# Nanobody variants against the flagellar chaperone FliS

The target was FliS, a bacterial chaperone that escorts flagellin for secretion. Its site combined a largely hydrophobic helical face, edged with charged residues, and the adjoining loops.

Target sequence: MLASDAYAQYNRNKILTASPAELTLMLYEGCIKFINIAIKATEDKDIQKANLNIQKAEKIIDEFRRTLDFKYPVAKDFDVVYEYVGRRLIEANISKEKEILEECATHMRTMRDAWKEVMRLAPHSDASGARRQA

Starting nanobody (VHH) binder: EVQLVESGGGVVQPGGSLRLSCAASGFTLSGRLMYWYRQAAGIERELIAAIFLEEIIWYVDSVKGRFTISRDNSENTMYLQMNSLRAEDTGLYYCARPLSVLSSLFGRPDAIWGQGTLVTVSS

Folding the sequences together gives this model.
Amino acid sequence: MLASDAYAQYNRNKILTASPAELTLMLYEGCIKFINIAIKATEDKDIQKANLNIQKAEKIIDEFRRTLDFKYPVAKDFDVVYEYVGRRLIEANISKEKEILEECATHMRTMRDAWKEVMRLAPHSDASGARRQA
Amino acid sequence: EVQLVESGGGVVQPGGSLRLSCAASGFTLSGRLMYWYRQAAGIERELIAAIFLEEIIWYVDSVKGRFTISRDNSENTMYLQMNSLRAEDTGLYYCARPLSVLSSLFGRPDAIWGQGTLVTVSS
């Protein structure tokens, strides 16, 4: 299942408000940022910085999972991805294999890009102004 | 019992400053996603600021550069420093702990809300 398809099904016939949508995008960007810092730290053999930034990414994943609303069927699909990424981040923190971190970043970029597409396609009250200023 | 209590509102002249507080009880604020909302008369609540991990901070454009969200984890309290206040900033200000990120995308999150603190900006 593609993340963009899941978001489209969830958001069909709804009006997206810019402020919560922009915040969700920033959480995805934050997660990707921390994973990228951890990849660089791993390449530099800076284990403490890698551990710290992997843990920050894990906290964002935990927050996404904690706040899923399972009355929406699509939430189960999101949770499958978040569970996988969360588990792989823990494994990367133990093994220090940057390839696992790269996989995690790829999944989170897919989710971020799907969300950007939802923001682009949905009816807006003020989303275009927020995008121009980001 | 989880509670949020806002304080620090008042009457201030345009260009003035106020610092709002949101005291949390029944849970730990540290690292948790938290929001500030405001509500002007006759308008739905507007998300104006958010904080997560003290590093991921978001502001609505109308308050960027004027408002600063922060928290003191030792006091389990979140703050909103409001500078250069304008008449359009008048309203009831709420802190909130979101319960569902996805449902909040459509403007009205399931959340634990405080009761609000009133800010009036007038000459």

All structures and effects described here were computer predictions, not measurements. Residues were numbered sequentially along each chain, not by an antibody scheme. Each step began from the baseline, the best design so far.

## Step 1: Ala50→Glu, Trp58→Lys

In the binder's CDR2, Ala50 lay against target Leu23, while Trp58 covered target Ser19, Glu22 and Met26, hydrogen-bonding to Glu22. Predicted binding was weaker than in the baseline. No reliable pose emerged, but placing charges on a largely nonpolar patch may have been costly.

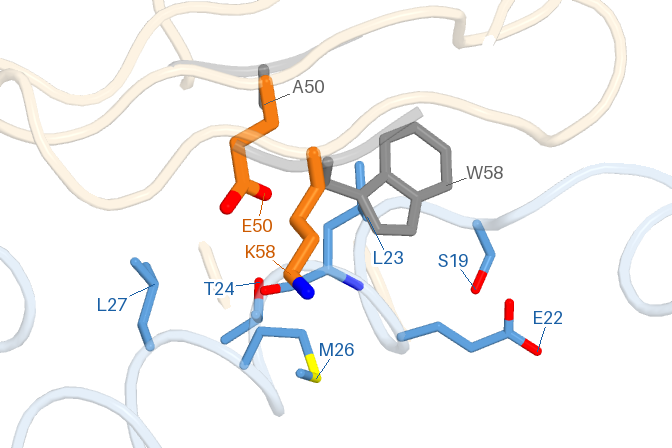
Trp58→Lys and Ala50→Glu, with old side chains gray, new ones orange, and target residues including Glu22, Leu23 and Met26 blue. The close-ups each come from a single predicted structure, whose polar contacts are dashed; the text follows the consensus of the predictions, so the two can differ.

## Step 2: Ile56→Thr, Ile57→Val, Phe106→Tyr

In CDR2, Ile56 touched target Leu27 and Ile60, and Ile57 grazed target Met26. Phe106 in CDR3 met target Asn11 and Lys14 through Leu16. The computed effect was a decrease in binding. The variant could not be placed with confidence, leaving the cause unresolved.

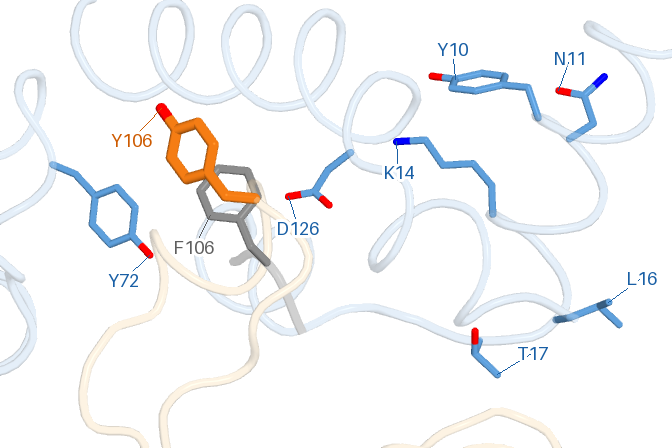
Phe106→Tyr with target Tyr10, Asn11, Lys14 and Leu16.

## Step 3: Phe52→Tyr, Leu105→Ile, Gly107→Leu

Phe52 in CDR2 contacted target Leu27, Lys59, Ile60 and Glu63. In CDR3, Leu105 touched target Pro20, Thr24 and Trp115, and its backbone hydrogen-bonded to target Thr17, which binder Gly107 only brushed. The modelled complex showed impaired binding. Its pose was uncertain, though the altered shapes may have fitted poorly.

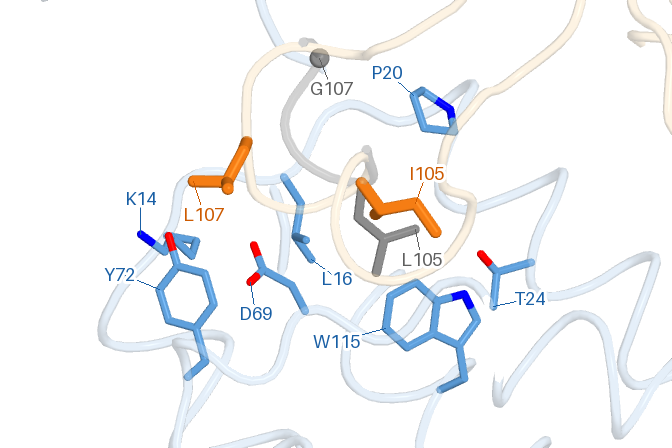
Leu105→Ile and Gly107→Leu with target Leu16, Pro20, Thr24 and Trp115.

## Step 4: Tyr35→Glu, Trp58→Tyr, Pro109→Val

Tyr35 in CDR1 rested on target Leu23, Trp58 covered target Ser19, Glu22 and Met26, and Pro109 in CDR3 had no lasting contact. Predicted binding was far superior, and this variant became the baseline.

Glu35 still touched target Leu23, while Tyr58 met target Met26 and hydrogen-bonded to Ser19. The pose shifted, bringing binder Leu33, Ser104 and Leu105 onto target Leu23, Pro20 and Val118, respectively, although Leu105 lost its hydrogen bonds. Smaller residues at 35 and 58 may have allowed better seating, but no change was isolated.

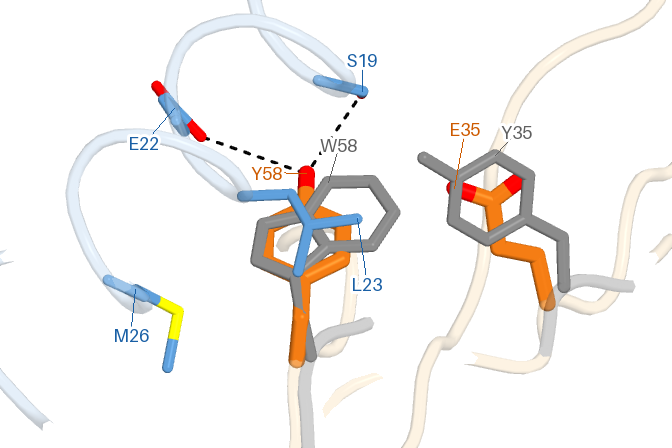
Trp58→Tyr and Tyr35→Glu with target Ser19, Glu22, Leu23 and Met26.

## Step 5: Ile56→Trp

Ile56 sat among target Met26, Leu27, Phe34 and Ile60. Predicted binding was about as strong as in the baseline, which was retained. Trp56 kept only the first two contacts, but new polar bonds from CDR1 to target Glu63 and Arg66 may have compensated.

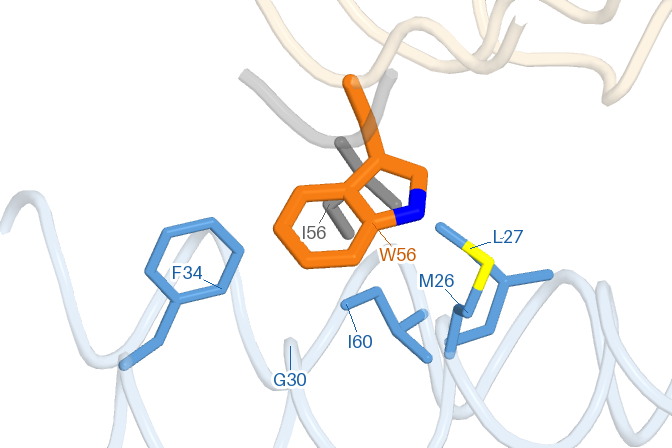
Ile56→Trp with target Met26, Leu27, Phe34 and Ile60.

## Step 6: Tyr58→Val

Tyr58 touched target Met26 and hydrogen-bonded to target Ser19. The computed effect on binding was negligible, and tyrosine stayed. In a shifted pose, Val58 lay against target Leu23 and Met26, suggesting that nonpolar contact could suffice here.

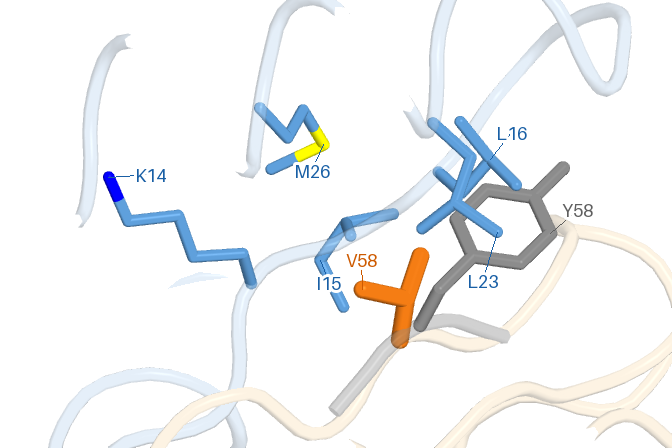
Tyr58→Val with target Leu23 and Met26, the old binder overlaid on the new pose.

## Step 7: Leu53→Tyr, Ser103→Trp

Leu53 in CDR2 leaned on target Lys56 and Lys59, and Ser103 in CDR3 on target Tyr72. The modelled complex showed impaired binding. Tyr53 kept only target Lys59, while Trp103 spread across target Leu68, Asp69, Tyr72, Val74 and Ala75. Despite this wider contact, the added bulk may have forced a poorer pose.

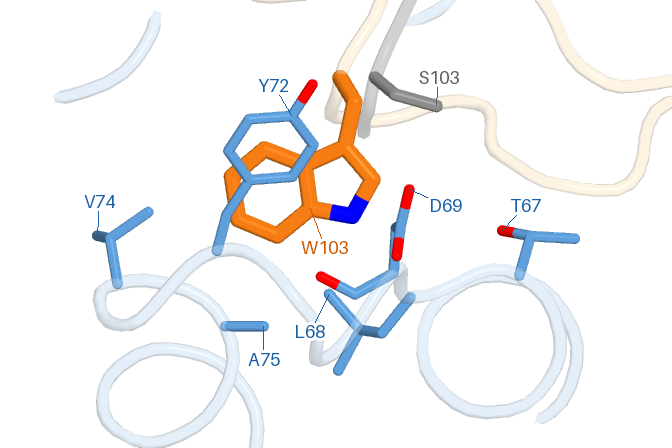
Ser103→Trp with target Leu68, Asp69, Tyr72, Val74 and Ala75.

## Step 8: Leu33→Tyr, Leu102→Glu, Gly107→Ala

Leu33 in CDR1 touched target Leu23 and Glu63, Leu102 in CDR3 touched target Ala75, Phe78 and Trp115, and Gly107 had no stable partner. Predicted binding was inferior to the baseline's.

Tyr33 lost target Glu63, and Ala107 skimmed the target loop around Leu16. Glu102 met target Phe64 and hydrogen-bonded to Tyr82, which perhaps did not repay placing a charge among aromatic residues.

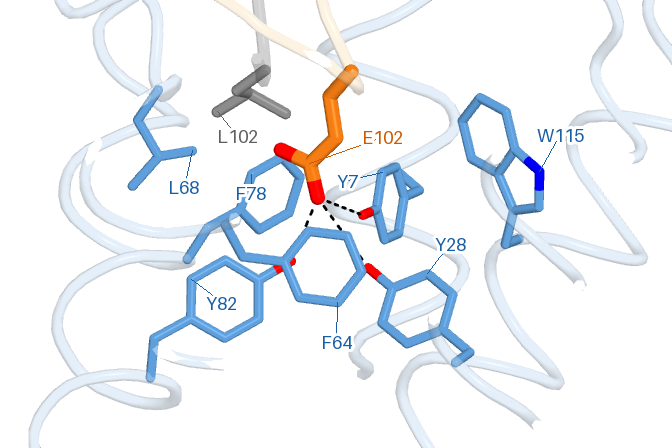
Leu102→Glu with target Phe64, Phe78, Tyr82 and Trp115.

## Step 9: Glu35→Phe, Arg108→Ser

Glu35 contacted target Leu23, while Arg108 in CDR3 made no consistent contact. Predicted binding was far weaker than in the baseline. No dependable pose was available to explain this. Crowding by a ring at 35 would fit step 4, but losing Arg108 could also have mattered.

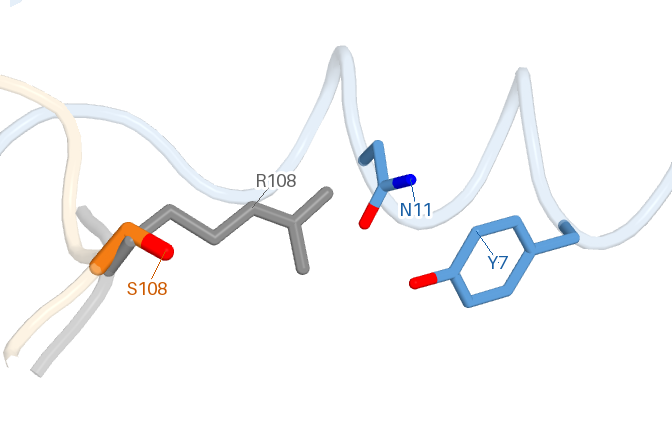
Arg108→Ser with target Tyr7 and Asn11, the variant overlaid on the earlier pose.

## Step 10: Leu33→Lys

Leu33 lay against target Leu23 and Glu63. The computed effect was an increase in binding, making this the baseline. Lys33 kept both contacts and reached target Leu27. As the pose shifted, binder Arg32 formed a salt bridge with target Glu63, and binder Ser100 hydrogen-bonded to target Asp69. The benefit may therefore have been partly indirect.

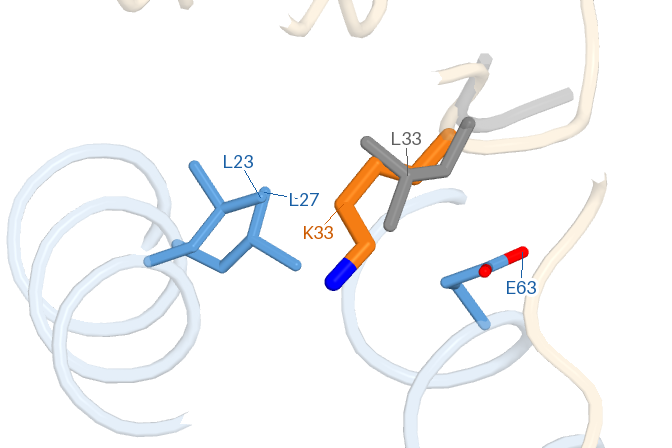
Leu33→Lys with target Leu23, Leu27 and Glu63.

## Step 11: Lys33→Leu, Val101→Thr, Val109→Pro

Lys33 touched target Leu23, Leu27 and Glu63. In CDR3, Val101 met target Thr24, Thr67 and Trp115, with a backbone hydrogen bond to Thr67, and Val109 grazed target Pro20. The modelled complex showed improved binding, and all three changes were carried forward.

Leu33 gave up target Leu27, Thr101 kept the backbone bond, and binder Tyr58 gained a hydrogen bond to target Glu22. Only Thr101 distinguished this design from the step 4 baseline, so it accounted for the gain over that design, perhaps by suiting the polar surroundings of target Thr67.

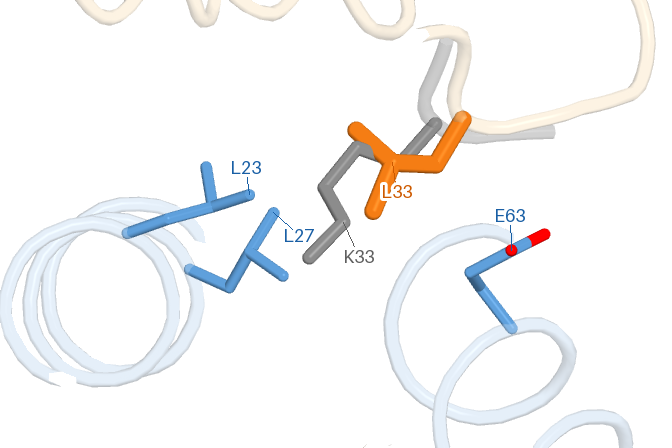
Lys33→Leu with target Leu23, Leu27 and Glu63.

## Step 12: Arg32→Glu, Ala50→Phe

Arg32 in CDR1 lay against the like-charged target Arg66, and Ala50 against target Leu23. Predicted binding was far inferior to the baseline's.

Glu32 formed a salt bridge with target Lys59 but approached target Glu63, trading one repulsion for another. Phe50 met target Leu23 and Met26, while binder framework Leu47 lost target Pro20 and Leu23. The ring may have wedged the surfaces apart.

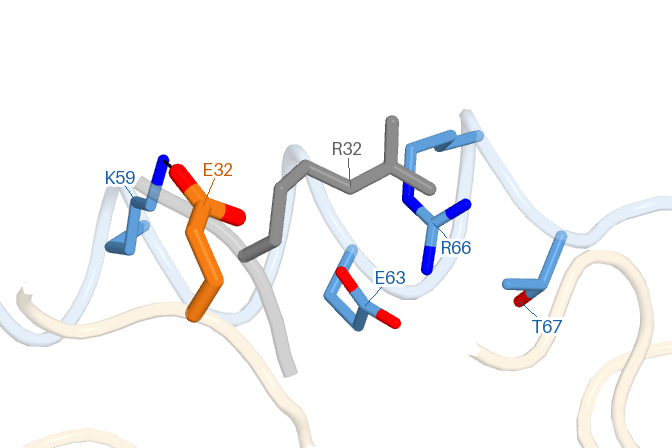
Arg32→Glu with target Lys59, Glu63 and Arg66.

## Step 13: Gly31→Glu, Phe106→Leu

Gly31 in CDR1 only brushed target Glu63 and Arg66, while Phe106 contacted target Tyr10, Lys14 and Leu16. Predicted binding was stronger, and the variant became the baseline.

Glu31 remained peripheral, and Leu106 exchanged target Leu16 for Tyr72. Binder Ser100 and Ser103 gained hydrogen bonds to target Asp69 and Tyr72, respectively. CDR3 may have settled better, though neither change was tested alone.

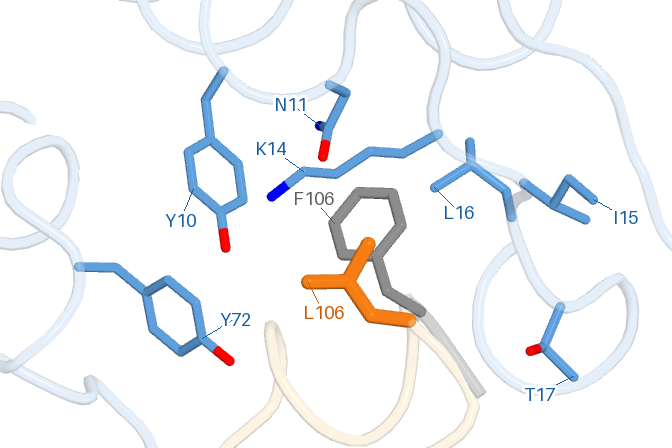
Phe106→Leu with target Tyr10, Lys14, Leu16 and Tyr72.

## Step 14: Arg32→Leu, Ile56→Thr, Tyr58→Pro

Arg32 touched target Arg66 and formed a salt bridge with target Glu63. Ile56 met target Met26, Leu27 and Ile60, and Tyr58 covered target Ser19, Glu22, Leu23 and Met26. The computed effect was a large decrease in binding. Leu32 kept only target Arg66, and neither Thr56 nor Pro58 held a steady contact. Lost packing and the lost salt bridge plausibly both contributed.

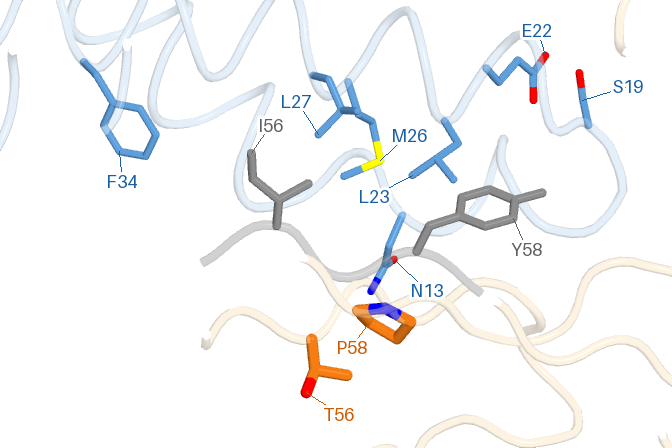
Tyr58→Pro and Ile56→Thr with target Glu22, Leu23, Met26 and Leu27.

## Step 15: Glu31→Asp, Tyr58→Phe, Thr101→Ser

Glu31 grazed target Glu63 and Arg66, while Tyr58 and Thr101 hydrogen-bonded to target Glu22 and Thr67, respectively. The modelled complex showed essentially unchanged binding, and the baseline stood. Asp31 stayed peripheral, Phe58 preserved the ring's packing, and Ser101 still bonded to target Thr67. The hydroxyl at 58 thus appeared dispensable.

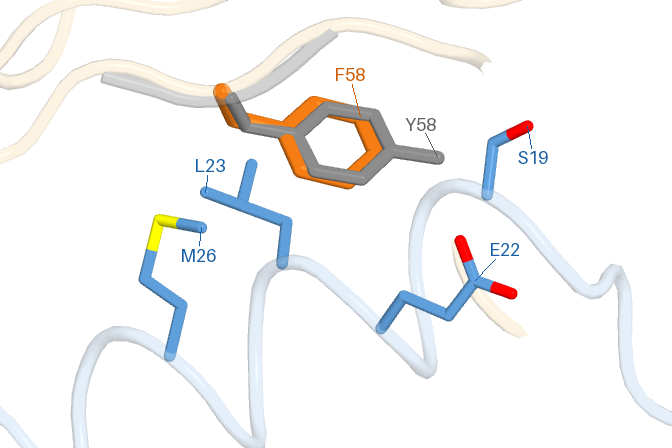
Tyr58→Phe with target Ser19, Glu22, Leu23 and Met26.

## The best design and what FliS wants from a binder

The step 13 design ranked best, with predicted binding far above the start and a confidently modelled interface. It carried Gly31→Glu, Tyr35→Glu, Trp58→Tyr, Val101→Thr and Phe106→Leu.

Final sequence: EVQLVESGGGVVQPGGSLRLSCAASGFTLSERLMEWYRQAAGIERELIAAIFLEEIIYYVDSVKGRFTISRDNSENTMYLQMNSLRAEDTGLYYCARPLSTLSSLLGRPDAIWGQGTLVTVSS

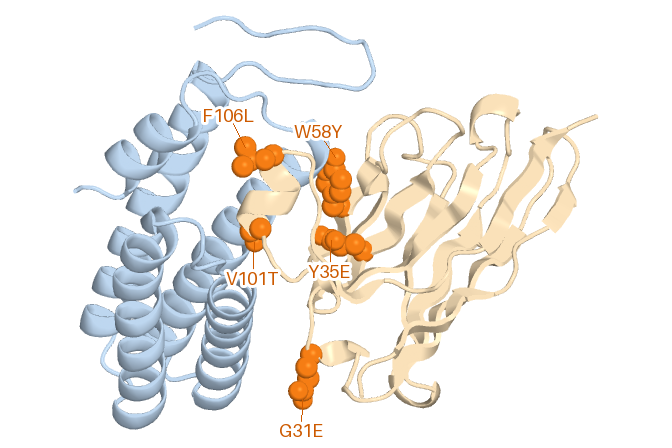
The whole final complex, with the target pale blue, the binder pale orange, and side chains that differ from the start as orange spheres.

The predictions favored nonpolar coverage of the target helices around Leu23, Met26, Leu27 and Ile60, supplied by binder Leu33, Leu47, Ala50, Phe52, Leu53, Ile56 and Tyr58. Position 33 also suited lysine, 56 tolerated tryptophan, and 58 accepted valine or phenylalanine. At the rim, binder Arg32 and Glu55 paired with target Glu63 and Lys56.

In CDR3, they favored small hydroxyl-bearing residues at 100, 101 and 103, facing target Asp69, Thr67 and Tyr72, alongside leucines at 102, 105 and 106.

They disfavored designs with added bulk at binder positions 50, 53 or 103, a ring at 35, glutamate at 32, 50 or 102, or lost packing at 56 and 58. These cautions came from combined changes, so each remained an inference.